Engineer: The target is an aminotransferase class V domain-containing protein from a eukaryote.

Target sequence: TEQVSVKIKGVARFYRSRKKHLITTQTEHKCVLDSCRSLEAEGFQVTYLPVKKSGIIDLKELEAAIRPDTSLVSVMTVNNEIGVKQPIAEIGRICSSRKVYFHTDAAQAVGKIPLDVNDMKIDLMSISGHKIYGPKGTRPS

Starting minibinder: QEEDKSVIFVINGKEFTVTNKDDLEELVEEFEKNGFDPEEDDNGPILLPFLELIMEEYEEEEEEED

Backbone model:
Amino acid sequence: TEQVSVKIKGVARFYRSRKKHLITTQTEHKCVLDSCRSLEAEGFQVTYLPVKKSGIIDLKELEAAIRPDTSLVSVMTVNNEIGVKQPIAEIGRICSSRKVYFHTDAAQAVGKIPLDVNDMKIDLMSISGHKIYGPKGTRPS
Amino acid sequence: QEEDKSVIFVINGKEFTVTNKDDLEELVEEFEKNGFDPEEDDNGPILLPFLELIMEEYEEEEEEED
């Protein structure tokens, strides 16, 4: 694990000179927010988008926040604490059209809403505490 | 325990499931094979460190809960 972490950090340091901006929301889970703060300590810039009174991000604000140096958008799928489901498919479409990676924290969405990484153009999807089962090509284990 | 923390990463429509930091080595190799070119892919520099930090946070949460 330590050797893998060194390889990953070495790769990140090699490439970090150009696309060092990411976008997330103010209402993300601590895991995502802490990871973003760690990246800021390494010299990355992070935009924390506010949410509307509904708790949903403003897609026009997301589009406006994307910069030529933006490489990643991270928006959680569902936040049970505020009762909100974000418009993941629309966010994925925006990110794909702007060639920005899209991560979603789906820890609170698994088993509650359908998620399709290809249809929703999700590049990374975090799940917590569950193995993925399903007809999409994996056996239970 | 039946629950594992994991991140699904998609490269060119192919899914990779990462459940611990050791799985990340295979993912780095797939990045390099499938077009993660440091001179051409400006988006790559944030993706791997972000993933590693997420996995570290998951490992810390698991230790605190148990």
């Amino acid at each position: 694990t330590e050797q893998v972490s060194v390889k990953i950090k070495g790769v990140a340091r090699f490439y970090r000179s150009r696309k060092k901006h990411l976008i997330t929301t103010q209402t993300e889970h601590k895991c995502v927010l802490d990871s973003c703060r760690s990246l800021e300590a390494e010299g990355f810039q992070v935009t924390y988008l506010p949410v509307k009174k509904s708790g949903i991000i403003d897609l026009k604000e997301l589009e406006a926040a994307i910069r030529p140096d933006t490489s990643l958008v991270s928006v959680m799928t569902v936040n049970n604490e505020i009762g909100v489901k974000q418009p993941i498919a629309e966010i994925g479409r925006i990110c794909s059209s702007r060639k920005v990676y899209f991560h979603t924290d789906a820890a609170q969405a698994v088993g509650k809403i359908p998620l399709d990484v290809n249809d929703m153009k999700i590049d990374l999807m975090s799940i917590s505490g569950h193995k993925i089962y399903g007809p999409k090509g994996t056996r239970p284990s | 325990q039946e629950e594992d923390k994991s991140v699904i990463f998609v490269i060119n429509g192919k899914e990779f499931t990462v459940t611990n930091k050791d799985d990340l080595e295979e993912l780095v190799e797939e990045f390099e094979k499938n077009g993660f070119d440091p001179e051409e892919d400006d988006n790559g520099p944030i993706l791997l460190p972000f993933l590693e930090l997420i996995m570290e946070e998951y490992e810390e949460e698991e230790e605190e809960e148990d």

Analyst: All structures here, and all verdicts on binding, are computed rather than measured.

Engineer: What does Lys5Tyr do in the binder's first strand? The lysine only grazes target Ile127 and Ser128.

Analyst: Predicted affinity is higher, making this the incumbent. Tyrosine brushes target Ala107, Ile127 and Gly129, while binder Phe50 picks up target Leu22. Such light contact at position 5 doesn't readily explain the gain.

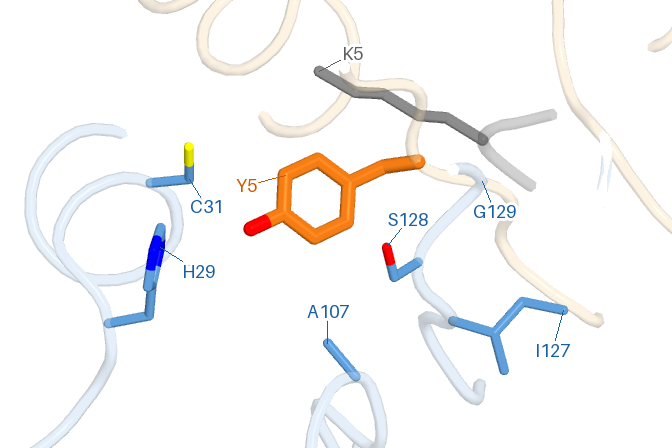
Lys5Tyr near target Ala107, Ile127 and Gly129, with the old side chain gray, the new one orange and target residues blue. Only one of the repeated predictions is pictured each time, with dashes for its possible hydrogen bonds; the text counts only contacts that most of the models share.

Engineer: And Tyr5Gln, replacing that lightly touching ring?

Analyst: Predicted binding is essentially unchanged, so tyrosine stays. The pose shifts, and glutamine skims target Ile127, Ser128 and Gly129. The ring itself seems dispensable.

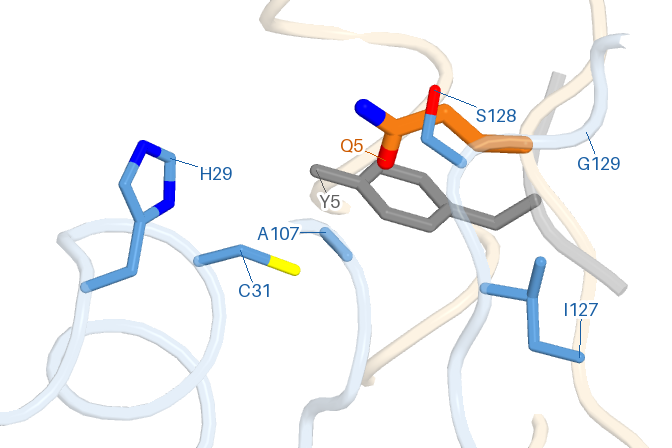
Tyr5Gln near target Ile127, Ser128 and Gly129.

Engineer: Val7, on the same strand, rests against target Leu124 and Ser126. What about Val7Tyr?

Analyst: It is expected to reduce affinity. No reliable binding pose emerges, perhaps because the ring is too bulky for this spot.

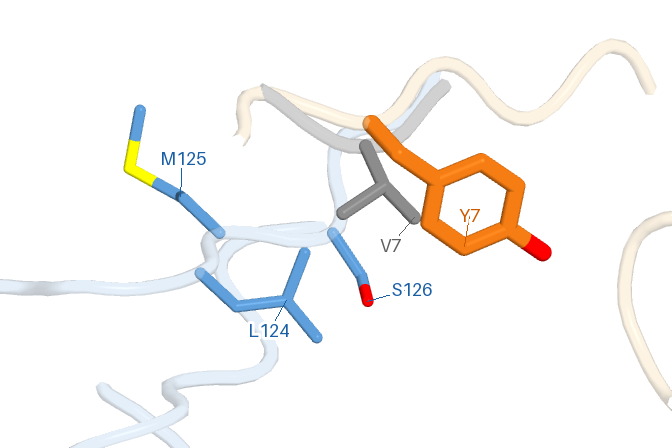
Val7Tyr beside target Leu124, Met125 and Ser126.

Engineer: Glu61Asn changes a residue in the second helix that touches target Cys31.

Analyst: That is predicted to be tolerated, without displacing the incumbent. Asparagine keeps the contact, which apparently needs no negative charge.

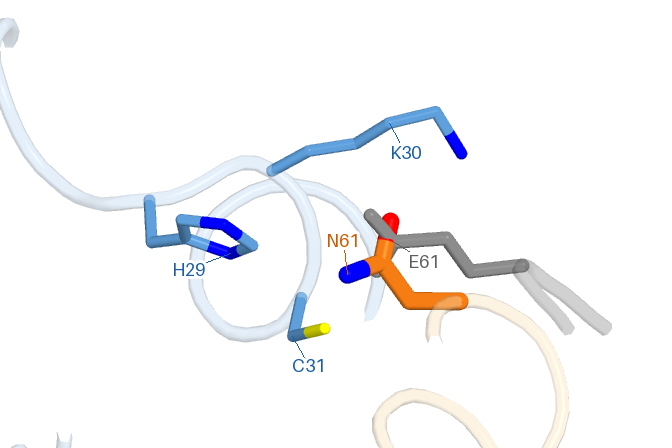
Glu61Asn near target His29, Lys30 and Cys31.

Engineer: Take Glu25Gly, Asn43Glu and Glu52Gln together. On the target, Glu25 touches Val4 and hydrogen-bonds to Thr1's backbone, while Glu52 grazes Ser5, Ile8 and Lys9. Asn43 lies against target Ser71 and Tyr101, bonding to Lys19 and Lys99's backbone.

Analyst: The design ranks lower, and its placement is uncertain. Glycine could loosen the first helix, or glutamate could upset Asn43's hydrogen bonds, but the effects can't be separated.

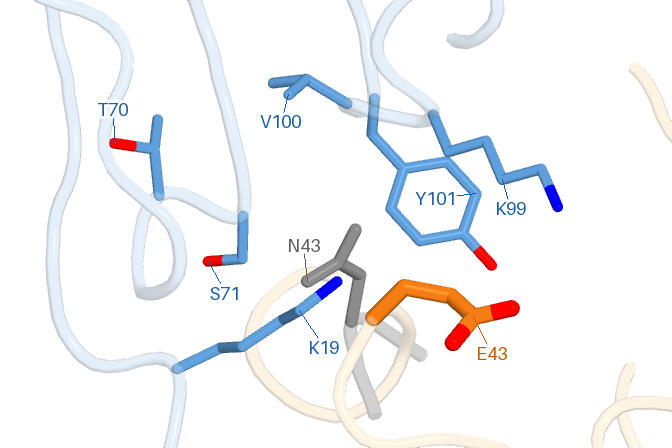
Asn43Glu among target Lys19, Ser71, Lys99 and Tyr101.

Engineer: How about Tyr5Trp, Glu25Lys and Pro49Thr? Tyr5 and Glu25 sit as before, and Pro49, in the second helix, contacts target Ile8 and Ala12.

Analyst: Predicted binding is about the same, and none is adopted. Tryptophan touches only lightly, lysine finds no steady partner, and threonine retains target Ala12. Glu25's contacts therefore look expendable.

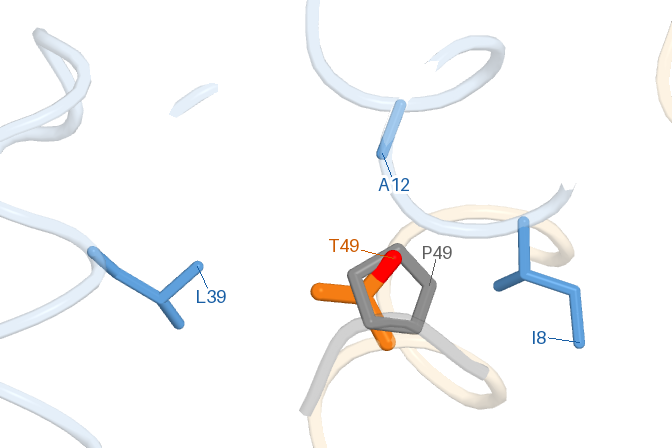
Pro49Thr near target Ile8, Ala12 and Leu39.

Engineer: Binder Ile8 pairs its backbone with target Met125 and nestles against Met125 and Ile127. What happens with Ile8Phe?

Analyst: Predicted affinity is far lower, with no trustworthy pose. A rigid ring probably crowds the site and disrupts the pairing between binder and target strands.

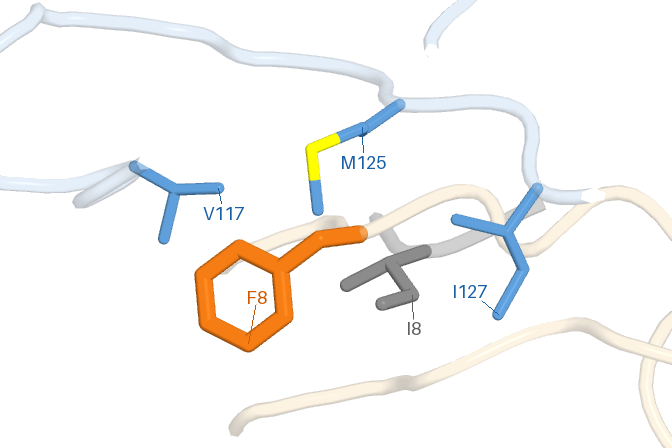
Ile8Phe laid onto the earlier design's pose, beside target Val117, Met125 and Ile127.

Engineer: Consider Leu24Arg, Phe50Leu and Leu53Met. Leu24, in the first helix, grazes target Val4 and Ile8. In the second, Phe50 meets target Leu22, Leu72 and His103, while Leu53 contacts Ser38 and Leu39 and bonds through its backbone to Ser35.

Analyst: This combination is predicted to be severely damaging, and the complex can't be modelled with confidence. Shrinking Phe50 may leave a cavity, or arginine may disturb the binder's fold; no single substitution can be blamed.

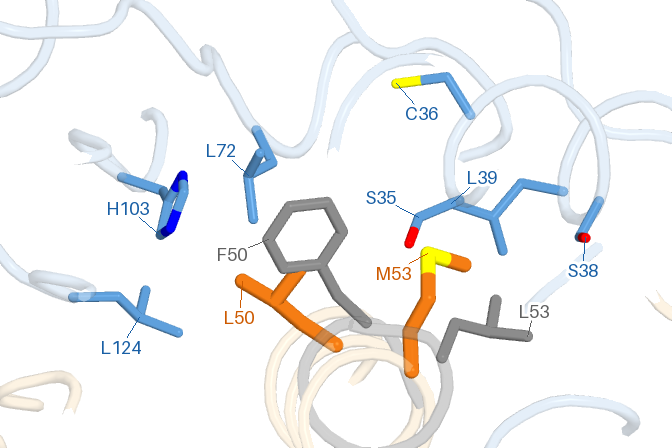
Phe50Leu and Leu53Met laid onto the earlier design's pose, near target Leu39, Leu72 and His103.

Engineer: Glu2Pro alters the opening loop, where glutamate just reaches target His130.

Analyst: It ranks about level, so the incumbent stands. Proline makes no lasting contact, suggesting this position contributes little.

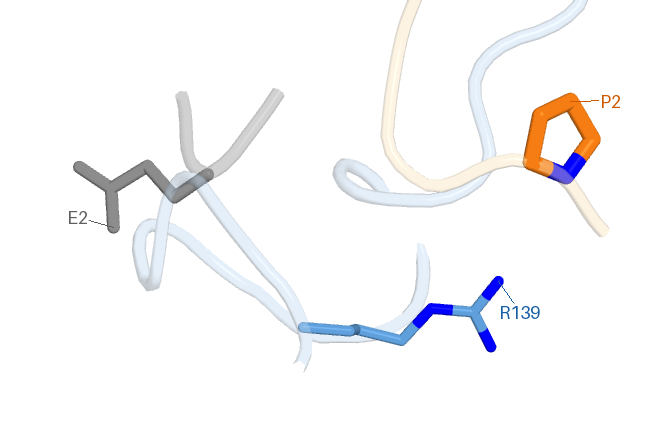
Glu2Pro near target Arg139, with the old binder laid onto the new pose.

Engineer: What about Phe50Val alone, where the ring sits against target Leu22, Leu72 and His103?

Analyst: Predicted binding is reduced, and no dependable pose remains. Valine is probably too short to fill this largely hydrophobic site, and it also favors helices less.

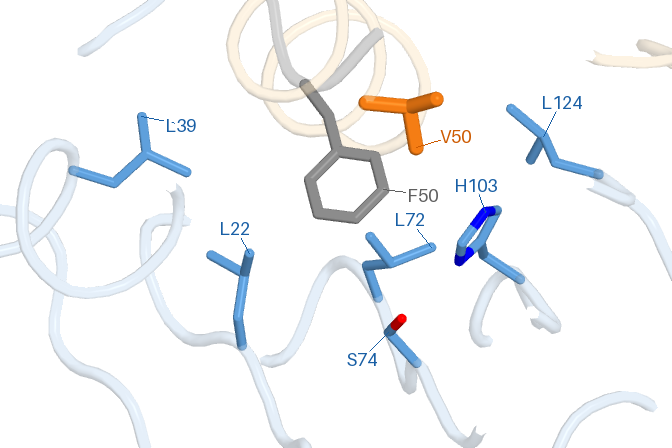
Phe50Val facing target Leu22, Leu72 and His103.

Engineer: Now Ser6Glu, Pro38Phe and Ile46Thr. Ser6 pairs its backbone with target Ile127, and loop residue Pro38 has no stable partner. Ile46, in the second helix, contacts target Phe44, Ser71 and Leu72.

Analyst: Together they are expected to reduce affinity, leaving the binding mode unresolved. Threonine's hydroxyl may suit that greasy patch poorly, though either other substitution could be responsible.

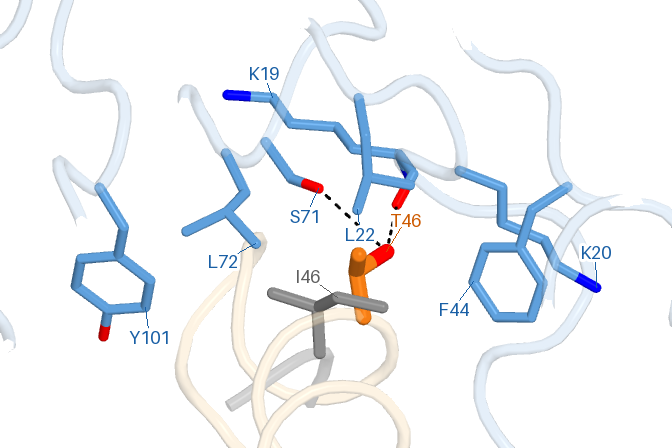
Ile46Thr near target Phe44, Ser71 and Leu72.

Engineer: Phe9, in the first strand, leans on target Leu124. How does Phe9Ser fare?

Analyst: It ranks far lower, without a credible pose. Small, polar serine likely removes hydrophobic cover from that leucine.

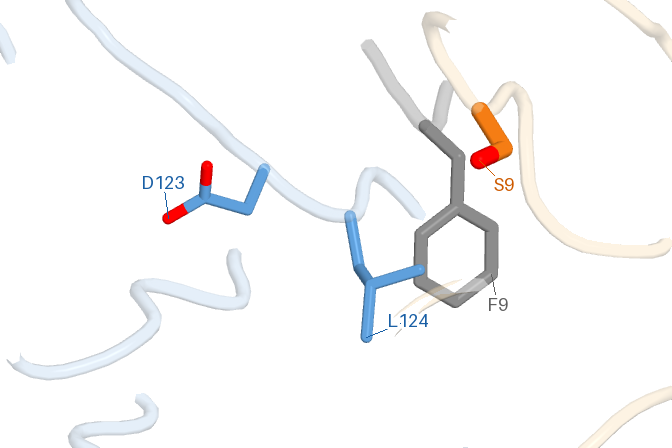
Phe9Ser beside target Asp123 and Leu124.

Engineer: Ile54, in the second helix, touches target Val32 and Ser35. What does Ile54Val do?

Analyst: It is predicted to be tolerated, but isn't kept. The pose shifts; valine loses target Val32 and makes a backbone hydrogen bond to Ser35. A new salt bridge from binder Glu39 to target Arg16 may compensate.

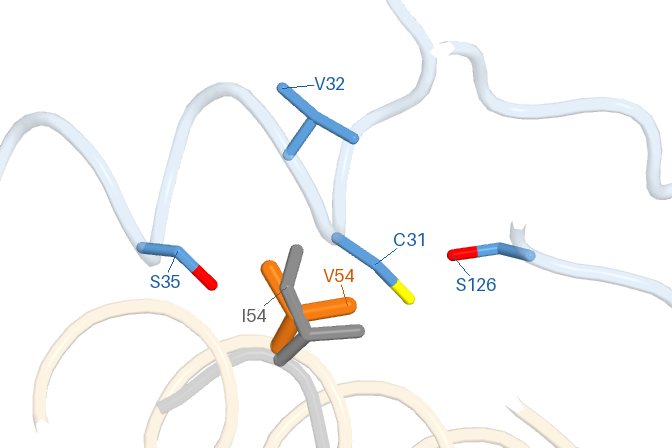
Ile54Val near target Val32 and Ser35.

Engineer: And Ile54Leu, starting from those same isoleucine contacts?

Analyst: This is expected to enhance affinity and becomes the incumbent. Leucine keeps target Val32, reaches His103 and bonds through its backbone to Ser35, while binder Tyr58 gains a hydrogen bond to target Ser126. Branching farther from the backbone probably suits both the site and the helix.

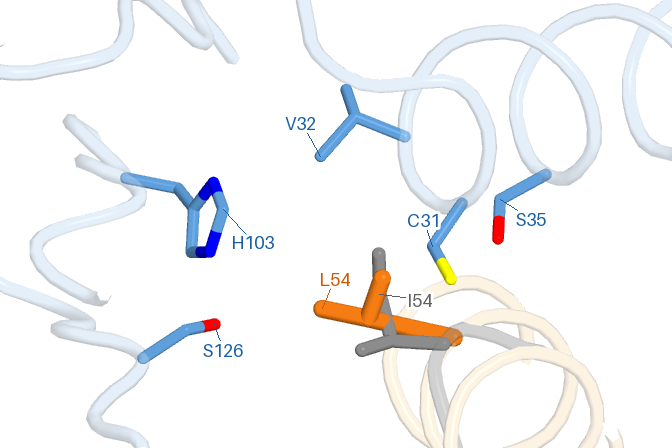
Ile54Leu among target Val32, Ser35 and His103.

Engineer: What of Phe9Ile, Ile46Val and Pro49Met? Phe9 covers target Leu124, Ile46 now contacts Leu22, Phe44, Ser71 and Leu72, and Pro49 only brushes Leu39.

Analyst: Predicted binding is improved, and all three carry forward. Ile9 retains target Leu124, Val46 keeps Phe44 and Ser71, and Met49 settles against Leu39 and Phe44. Methionine's hydrophobic reach and helix preference may help, but the credit belongs to the set.

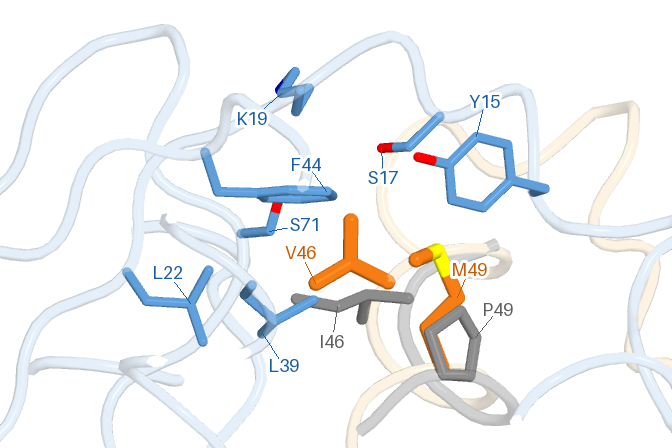
Ile46Val and Pro49Met near target Leu39, Phe44 and Ser71.

Engineer: Asn43, at the start of the second helix, now hydrogen-bonds to target Ser71 and Lys99's backbone and touches Tyr101. What about Asn43Lys?

Analyst: Predicted affinity is lower. Lysine keeps the backbone bond but loses the one to target Ser71. It also brings a positive charge against target Lys19, which is plausibly unfavorable.

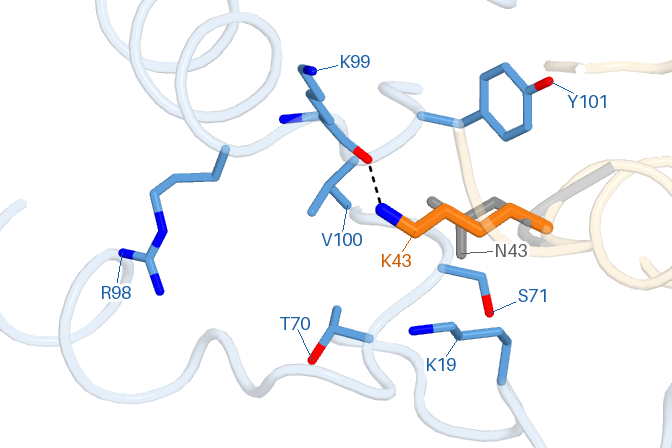
Asn43Lys among target Lys19, Ser71, Lys99 and Tyr101.

Engineer: How does Val7Leu compare, with valine still against target Leu124 and Ser126?

Analyst: Predicted binding is effectively unchanged, so valine remains. Leucine holds the same contacts. There seems to be room for a slightly larger aliphatic group, though not for tyrosine.

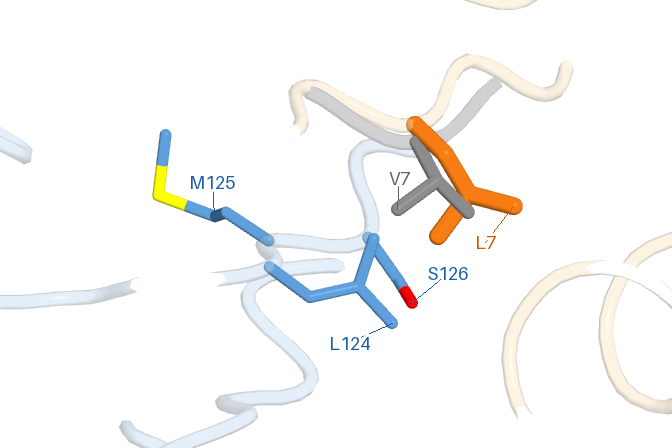
Val7Leu beside target Leu124 and Ser126.

Engineer: Asp41Asn changes a loop residue that hydrogen-bonds to target Tyr101.

Analyst: That is predicted to be damaging. The bond survives, so the contacts don't explain it. A charged carboxylate may simply accept the tyrosine's hydrogen bond better than an amide.

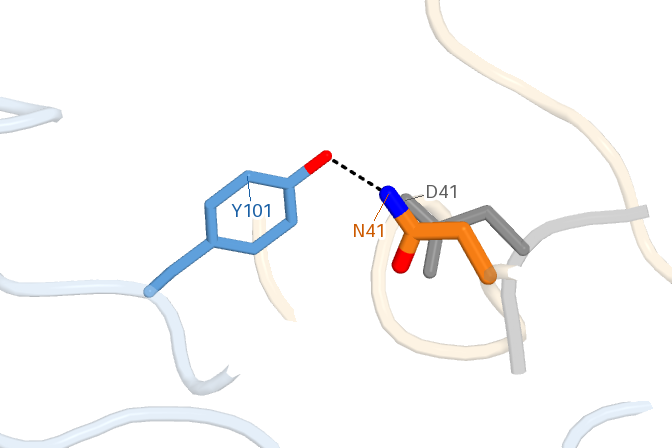
Asp41Asn beside target Tyr101.

Engineer: And Val10Phe, Glu25Asp and Leu27Ala? Val10 touches target Val117 and pairs its backbone with Asp123. The other two, in the first helix, have no consistent target contact.

Analyst: The design ranks lower. Phe10 keeps valine's contacts and adds target Met125, but binder Ile8 loses its packing on Met125, and binder Glu15 loses target Val117. Asp25 and Ala27 still lack steady partners. The ring may displace its neighbors, or the helix substitutions may weaken the fold.

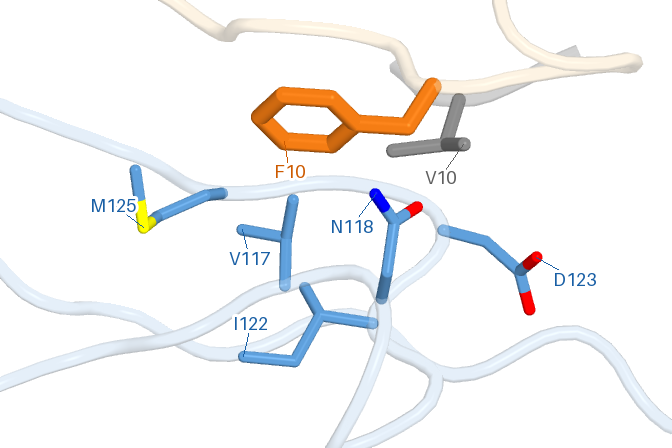
Val10Phe near target Val117, Asp123 and Met125.

Engineer: Which design is best overall?

Analyst: The one carrying Lys5Tyr, Phe9Ile, Ile46Val, Pro49Met and Ile54Leu. It ranks far higher than the start, and its interface is predicted with confidence.

Final sequence: QEEDYSVIIVINGKEFTVTNKDDLEELVEEFEKNGFDPEEDDNGPVLLMFLELLMEEYEEEEEEED

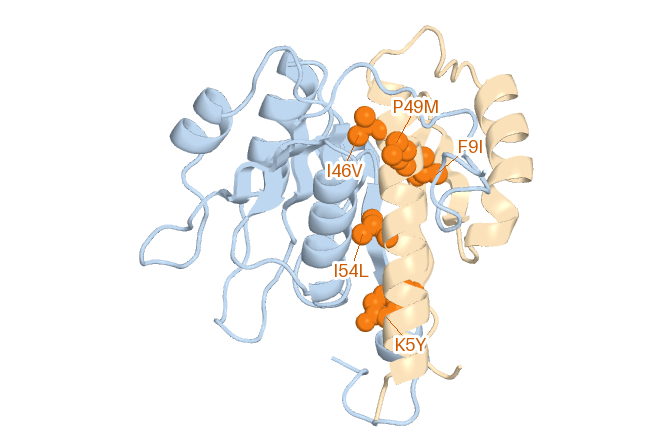
The whole final complex, with the target pale blue, the binder pale orange and side chains that differ from the start as orange spheres.

Engineer: What does this target want from a binder?

Analyst: The predictions favor a paired strand with a hydrophobic helix alongside. Binder positions 4, 6, 8 and 10 make backbone hydrogen bonds to target Gly129, Ile127, Met125 and Asp123. The strand does best with valine or leucine at 7, isoleucine at 8 and a hydrophobic residue at 9 covering target Leu124.

On the helix, the favored side chains are phenylalanine at 50 against target Leu22, Leu72 and His103, and leucine at 54 against Val32 and His103. Val46, Met49 and Leu53 extend that surface over target Leu39 and Phe44, though none is tested alone. At the polar edge, binder Asp41 and Asn43 are preferred for bonding to target Tyr101, Ser71 and Lys99.

Binder positions 2 and 61 appear permissive, as does 5 among the uncharged residues tried. The predictions argue against aromatic bulk at 7 or 8, serine at 9, a small side chain at 50, lysine at 43 and neutralizing Asp41.